# Fitting an antibody to a bacterial Aha1-like domain

How can one antibody cover exposed aromatic rings while satisfying the acidic and polar groups beside them? Burying a ring is usually favorable, but burying a charge without a partner is costly. This site, on a bacterial Activator of Hsp90 ATPase homologue 1/2-like C-terminal domain-containing protein, presents both.

Target: MLLDLEVSSSLEINASKEKVWKGLTDPDIIKDYLYGTNTVTDWKVGSEILFQGEWEGKQYRDKGVILEIIPNELISYSYWSGFSGIEDKPENYSTVTYKIEPVGDDRTKFTWVQKGFASEQNYEHSNSGMEEFLKSIKAVIEK

Starting antibody Fv: VH: QVQLVQSGAEVKKPGSSVKVSCKASGGTYPSSIAHWVRQAPGQGLEWIGRIDLNSGTTNYNQKFKGRATITADKSTSTAYMELSSLRSEDTAVYYCARDYFFMDRIALYWGQGTLVTVSS VL: QIQLTQSPSSLSASVGDRVTITCSASSSVSSIYWYQQKPGKAPKAWIYYDKTLYSGVPSRFSGSGSGTDYTLTISSLQPEDFATYYCQQADSFPRTFGGGTKVEIK

Every structure and binding outcome here is computed rather than measured. H: and L: mark the antibody's heavy and light chains, target residues have no prefix, and numbering is sequential along each chain. Each mutant is made from and compared with the reference, the best design so far.

## H: isoleucine 33 to methionine; L: serine 31 to arginine, serine 55 to arginine, arginine 95 to lysine

Do these edits tend to improve or spoil binding?

Prediction: They spoil it badly. In the reference, L:Ser55 hydrogen-bonds to the Glu56 backbone and L:Arg95 forms a salt bridge with Glu124. Both contacts may suffer, but the mutant cannot be placed reliably, so the cause stays open.

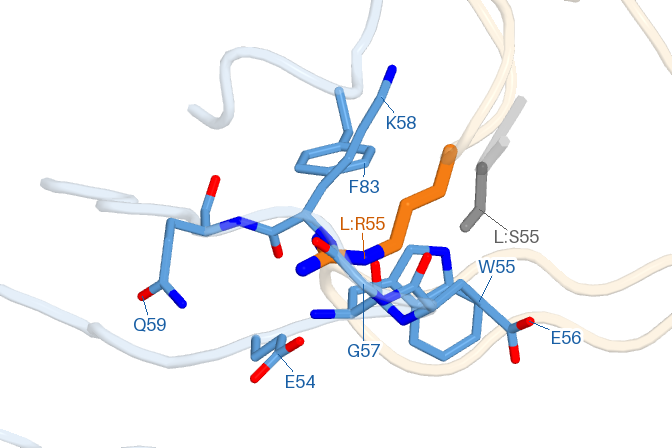
L: serine 55 to arginine is overlaid on the reference pose near Glu56 and Lys58, with the old side chain gray, the new orange and target residues blue. These views use one predicted model apiece and draw its polar contacts as dashes; the text follows the consensus of the predictions, so the two can differ.

## H: methionine 103 to phenylalanine, aspartate 104 to threonine; L: phenylalanine 93 to tyrosine

Does binding rise after these edits?

Prediction: No, it falls steeply, leaving no dependable structure. H:Met103 originally rests against Leu34 and Tyr79, and H:Asp104 against Ser81 and Ser84, while L:Phe93 only grazes Glu124. A rigid ring and a branched neighbor may fit this stretch of CDR-H3 poorly.

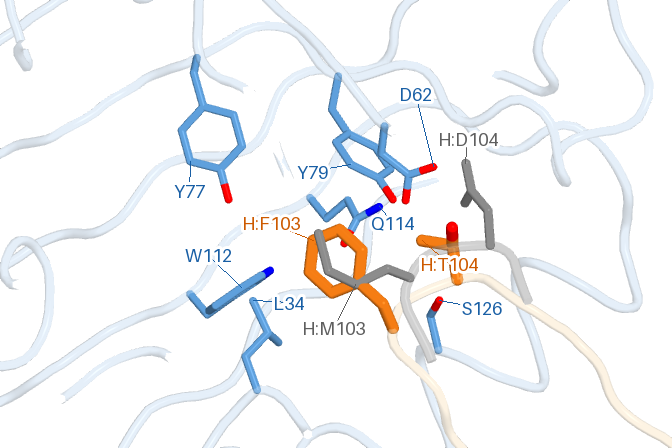
H: methionine 103 to phenylalanine and aspartate 104 to threonine appear with Leu34 and Tyr79.

## H: aspartate 104 to glycine; L: leucine 53 to tyrosine, serine 92 to arginine

True or false: these edits make a weaker binder.

Prediction: True, much weaker, with its placement uncertain. Glycine removes the side chain that meets Ser81 and Ser84 and may loosen the loop. L:Leu53, whose backbone bonds to Lys58, changes too, so glycine cannot take sole blame.

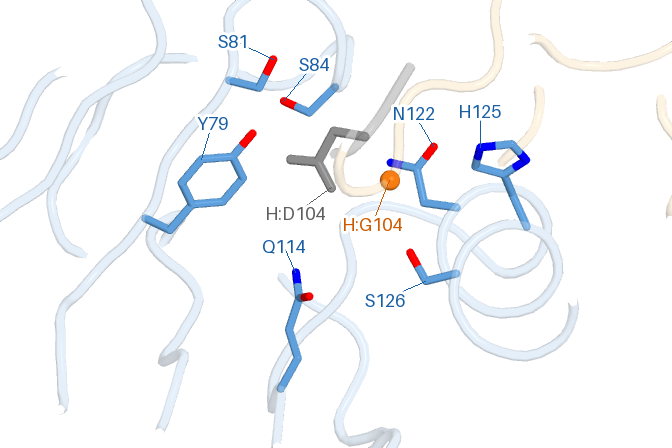
H: aspartate 104 to glycine appears with Ser81, Ser84 and Asn122.

## H: aspartate 52 to glutamate, aspartate 104 to asparagine; L: tyrosine 48 to arginine

Does this mutant bind more tightly than the reference?

Prediction: No, far less tightly, and no trustworthy complex emerges. Asparagine keeps the shape of H:Asp104 without its charge, while arginine puts a charge where L:Tyr48 meets Phe83. Either could hurt, as could lengthening H:Asp52 beside Ser128.

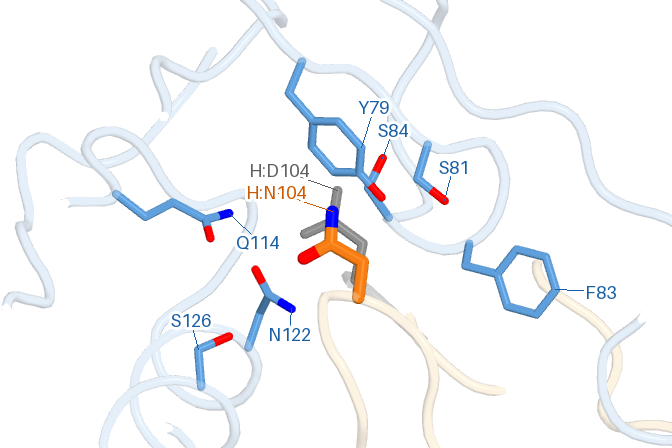
H: aspartate 104 to asparagine appears with Ser81, Phe83 and Ser84.

## H: threonine 28 to phenylalanine, isoleucine 33 to leucine, phenylalanine 101 to leucine

Hypothetically, would these edits make binding worse or better?

Prediction: Far worse. The reference sets H:Thr28 against Tyr35 and H:Phe101 against His125 and Ser126. Leucine may be a poor substitute for that flat ring, though the mutant's geometry is too uncertain to tell.

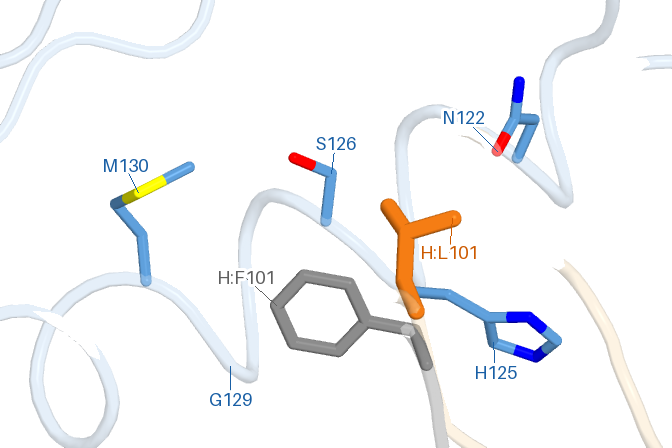
H: phenylalanine 101 to leucine appears with His125 and Ser126.

## H: isoleucine 33 to phenylalanine

Could this edit weaken the interaction?

Prediction: Unlikely; it should strengthen it greatly. Isoleucine only brushes Ser128, whereas H:Phe33 in CDR-H1 lies across Glu124, His125 and Ser128. The broad ring probably fills spare room against this helix.

H:Asn54 gains a hydrogen bond to Ser128, and L:Ser31 replaces L:Tyr33 in bonding to Gln121, although some light-chain packing on Phe83 and Gly85 goes. This mutant becomes the reference.

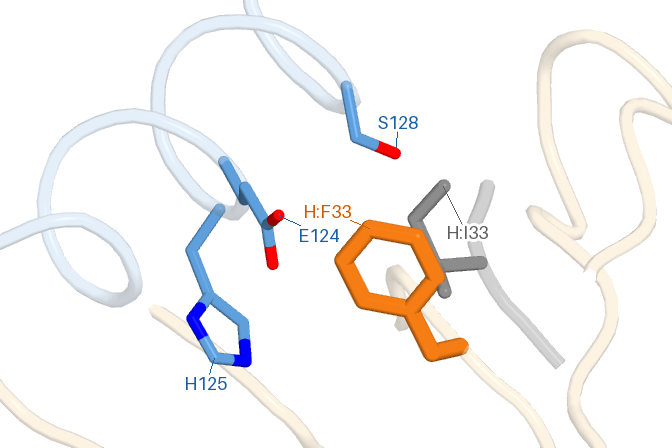
H: isoleucine 33 to phenylalanine appears with Glu124, His125 and Ser128.

## H: isoleucine 106 to valine, alanine 107 to serine; L: aspartate 50 to threonine, threonine 52 to valine

Does this set tend to improve or spoil binding?

Prediction: It tends to improve it. H:Ser107 trades alanine's contact with Trp55 for a hydrogen bond to Glu56. H:Val106 still meets His125, L:Val52 still meets Phe83, and L:Thr50, like the aspartate, has no lasting partner. Nearby, L:Tyr49 gains a bond to His125, while H:Phe102 leaves Trp55.

A hydroxyl for the acid and a greasier neighbor for Phe83 plausibly help, but neither is tested alone. All four edits enter the reference.

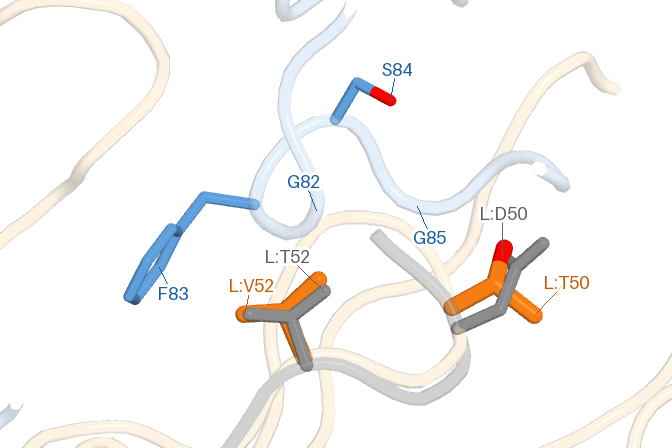
L: threonine 52 to valine and aspartate 50 to threonine appear with Phe83 and Gly85.

## H: serine 32 to tyrosine, aspartate 52 to asparagine; L: serine 30 to tyrosine, valine 52 to isoleucine

Does binding rise with this combination?

Prediction: No, it falls sharply. The larger side chains reach Gly129, Leu3 and Gly85, but H:Asn52 and H:Asn54 lose hydrogen bonding to Ser128, and L:Tyr30 gives up serine's bonds to Glu120 and Gln121. The added packing apparently cannot repay these polar losses.

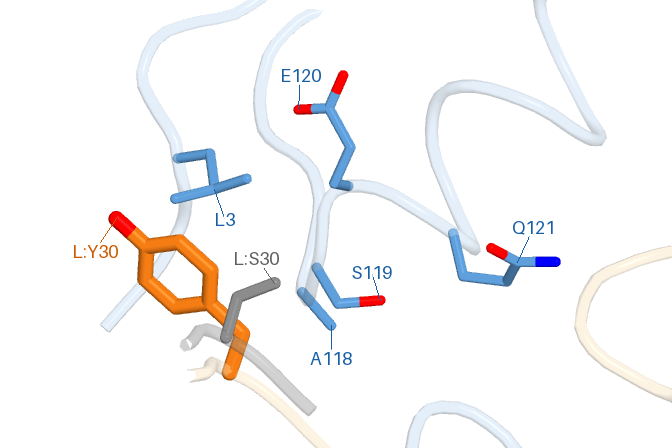
L: serine 30 to tyrosine appears with Leu3, Glu120 and Gln121.

## L: serine 30 to glutamate, serine 31 to isoleucine, tyrosine 54 to phenylalanine, arginine 95 to tyrosine

True or false: this mutant is a weaker binder.

Prediction: False; binding barely shifts. L:Glu30 and L:Ile31 stay against the target but drop the serines' hydrogen bonds to Gln121. L:Tyr95 supplies one, at the price of the Glu124 salt bridge. Gains and losses may cancel, and the reference stands.

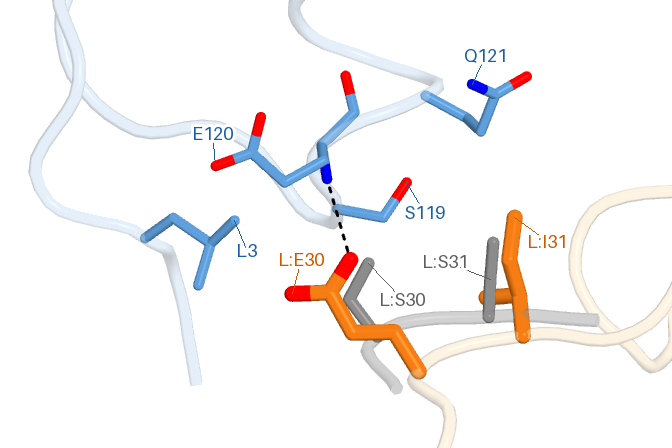
L: serine 30 to glutamate and serine 31 to isoleucine appear with Ser119, Glu120 and Gln121.

## L: tyrosine 48 to leucine

Does this mutant hold the target more tightly than the reference?

Prediction: No, less tightly. This framework tyrosine skims Phe83, while leucine makes no persistent contact. L:Tyr49 also loses its packing against His125, although H:Phe102 regains Trp55. The ring may matter mainly as a support for its neighbor.

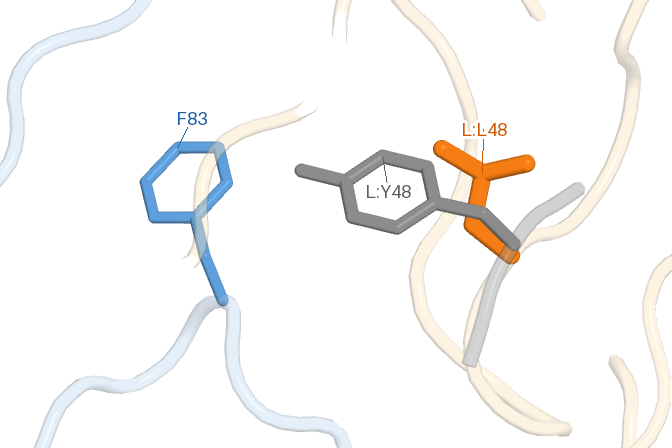
L: tyrosine 48 to leucine appears with Phe83.

## H: methionine 103 to isoleucine

Would this edit make binding worse or better?

Prediction: Much worse. Methionine nestles among Leu34, Phe51 and Tyr79. With isoleucine the antibody shifts: H:Ile103 meets Trp112 and Phe133, H:Phe33 loses its helix contacts, and H:Lys74 approaches the like-charged Lys143. The original pocket seems to need a slender, flexible chain as well as a hydrophobic one.

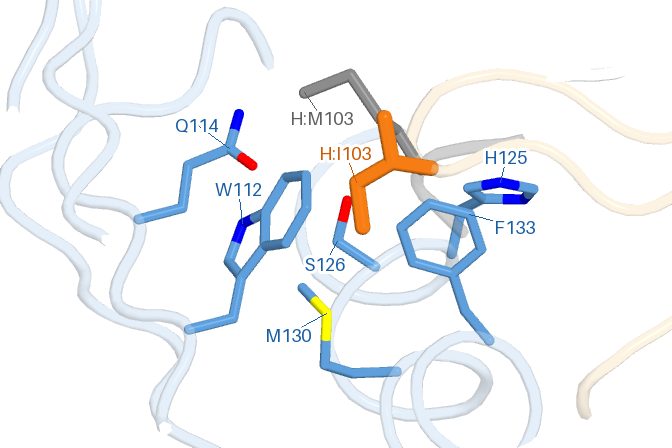
H: methionine 103 to isoleucine appears near Trp112 and Phe133, with the reference overlaid on the new pose.

## H: phenylalanine 102 to aspartate, serine 107 to glycine; L: leucine 53 to glycine, serine 55 to lysine

Could these edits weaken the interaction?

Prediction: Yes, they likely weaken it severely, and no credible arrangement remains. Aspartate would bring charge to the patch on Leu34 and Tyr35 that H:Phe102 covers. Both replaced serines bond to Glu56 in the reference, so several losses may combine.

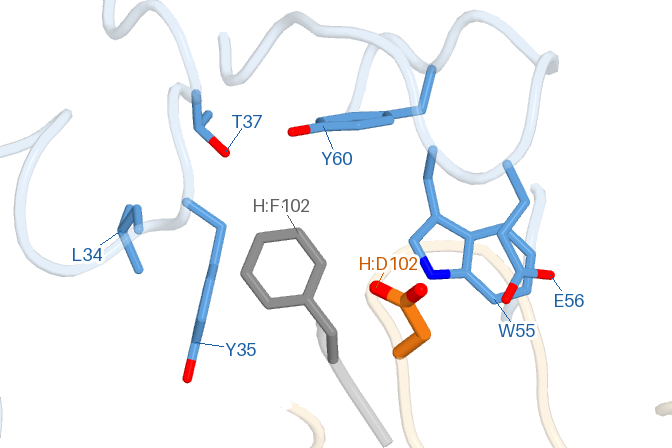
H: phenylalanine 102 to aspartate is overlaid on the reference pose near Leu34 and Tyr35.

## H: tyrosine 29 to leucine, proline 30 to leucine, arginine 105 to serine

Does this trio tend to improve or spoil binding?

Prediction: It spoils it badly, leaving the pose unresolved. H:Arg105 normally lies against Trp55, Tyr60 and Phe83 and pairs with Asp62. Serine has neither the reach nor the charge for this. Replacing H:Tyr29 and H:Pro30, which both cover Tyr35, may add to the damage.

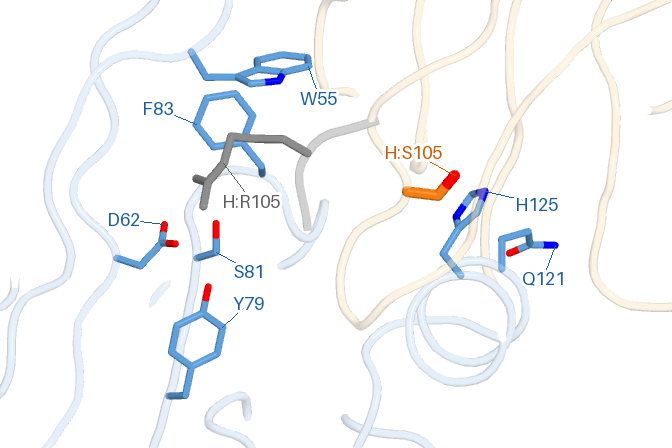
H: arginine 105 to serine is overlaid on the reference pose near Trp55, Asp62 and Phe83.

## H: valine 106 to proline, tyrosine 109 to arginine; L: leucine 53 to valine, serine 55 to tyrosine

Does binding rise in this mutant?

Prediction: No, it falls a long way. H:Arg109 turns a hydrogen bond with Glu56 into a salt bridge, but L:Tyr55 loses serine's bond to that residue's backbone. H:Pro106 leaves His125 for Trp55 and Phe83, while H:Phe102 releases Leu34 and H:Asp104 releases Ser81. Proline may be distorting CDR-H3.

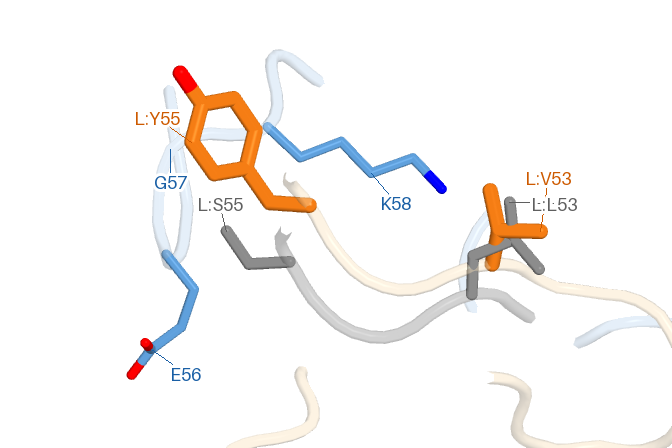
L: serine 55 to tyrosine and leucine 53 to valine appear with Glu56, Gly57 and Lys58.

## L: lysine 51 to asparagine, tyrosine 54 to phenylalanine, arginine 95 to tyrosine

Do these edits give tighter binding than the reference?

Prediction: Yes, tighter. L:Asn51 in CDR-L2 keeps lysine's contact with Gly85 and adds a hydrogen bond to its backbone. L:Phe54 still only grazes Lys58, and L:Tyr95 abandons the Glu124 salt bridge without finding a steady partner.

The latter two edits also occur in the earlier neutral mutant, which suggests that the short amide helps but does not isolate it. All three are carried forward.

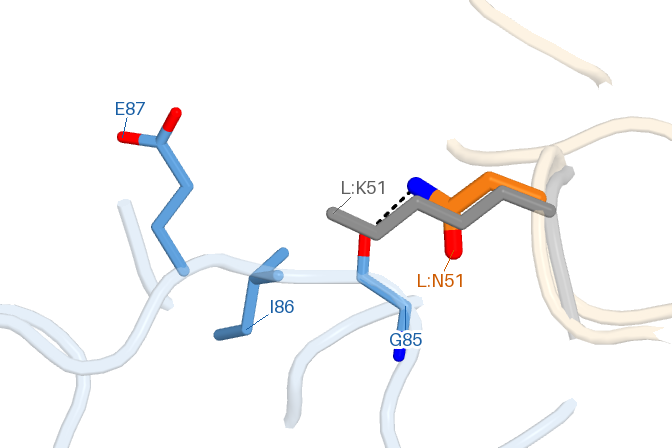
L: lysine 51 to asparagine appears with Gly85, Ile86 and Glu87.

## H: serine 107 to tyrosine

Hypothetically, is binding worse or better with this edit?

Prediction: Far worse. Tyrosine leans on Trp55 and Glu56 but loses serine's hydrogen bond to Glu56, and L:Ser55 loses its bond there too. The ring probably crowds a spot that suits a small donor.

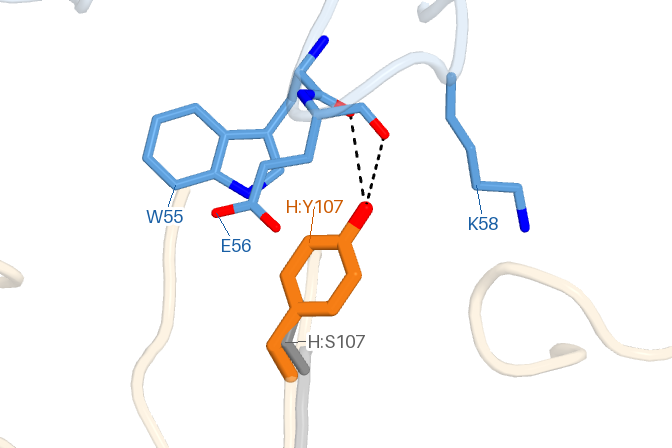
H: serine 107 to tyrosine appears with Trp55, Glu56 and Lys58.

## H: phenylalanine 102 to isoleucine; L: serine 30 to tyrosine, aspartate 91 to glutamate

Could this combination weaken the interaction?

Prediction: Yes, it likely does. H:Ile102 keeps Tyr35 but exchanges Leu34 for Phe133. L:Tyr30 reaches Leu3 and loses the bond to the Glu120 backbone, which L:Glu91 takes up in place of aspartate's bond to Gln121. These exchanges do not clearly explain the decline.

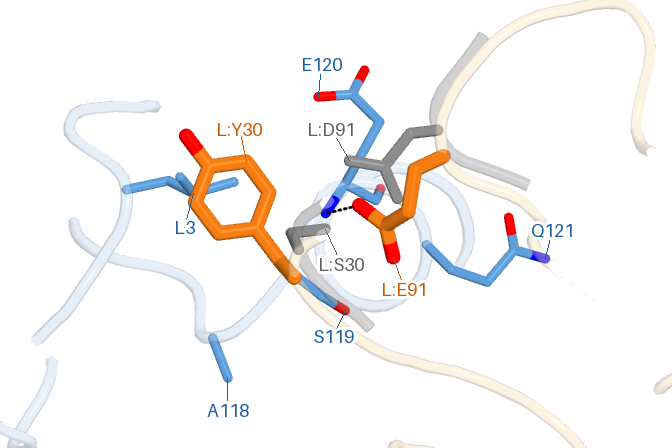
L: serine 30 to tyrosine and aspartate 91 to glutamate appear with Leu3, Glu120 and Gln121.

## Which design comes out best?

The best carries H:Phe33, H:Val106, H:Ser107, L:Thr50, L:Asn51, L:Val52, L:Phe54 and L:Tyr95. It is predicted to bind far better than the start, with a confidently modelled interface.

Final design: VH: QVQLVQSGAEVKKPGSSVKVSCKASGGTYPSSFAHWVRQAPGQGLEWIGRIDLNSGTTNYNQKFKGRATITADKSTSTAYMELSSLRSEDTAVYYCARDYFFMDRVSLYWGQGTLVTVSS VL: QIQLTQSPSSLSASVGDRVTITCSASSSVSSIYWYQQKPGKAPKAWIYYTNVLFSGVPSRFSGSGSGTDYTLTISSLQPEDFATYYCQQADSFPYTFGGGTKVEIK

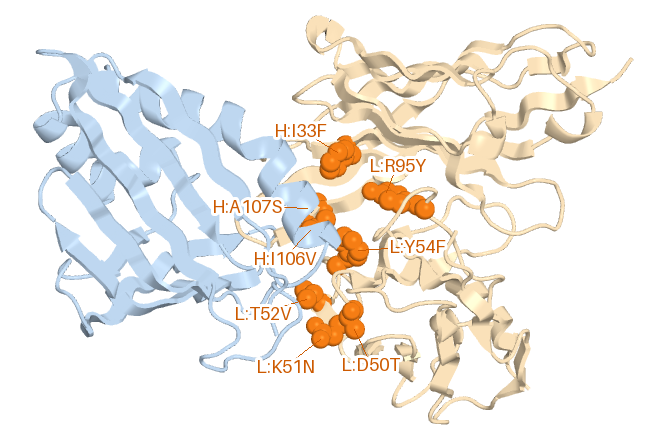
The final complex shows the target in pale blue and the antibody in pale orange, with side chains that differ from the start as orange spheres.

## What does this target want from a binder?

The predictions favor an aromatic ring at H:33 against the His125 helix, a flexible methionine at H:103, a small hydrogen-bond donor at H:107 beside Glu56, and a supporting tyrosine at L:48. Single edits back each choice.

Grouped edits suggest, less firmly, keeping the rings of H:Tyr29, H:Phe101 and H:Phe102, along with H:Asp104 by Ser81 and Ser84 and H:Arg105 opposite Asp62. Short polar side chains appear to suit H:52, L:51 and L:55, whereas the L:Arg95 salt bridge looks dispensable.

The predictions disfavor branching at H:103, bulk at H:107, and combinations that add surface contact while disturbing CDR-H3 or the hydrogen bonds to Glu56 and Ser128.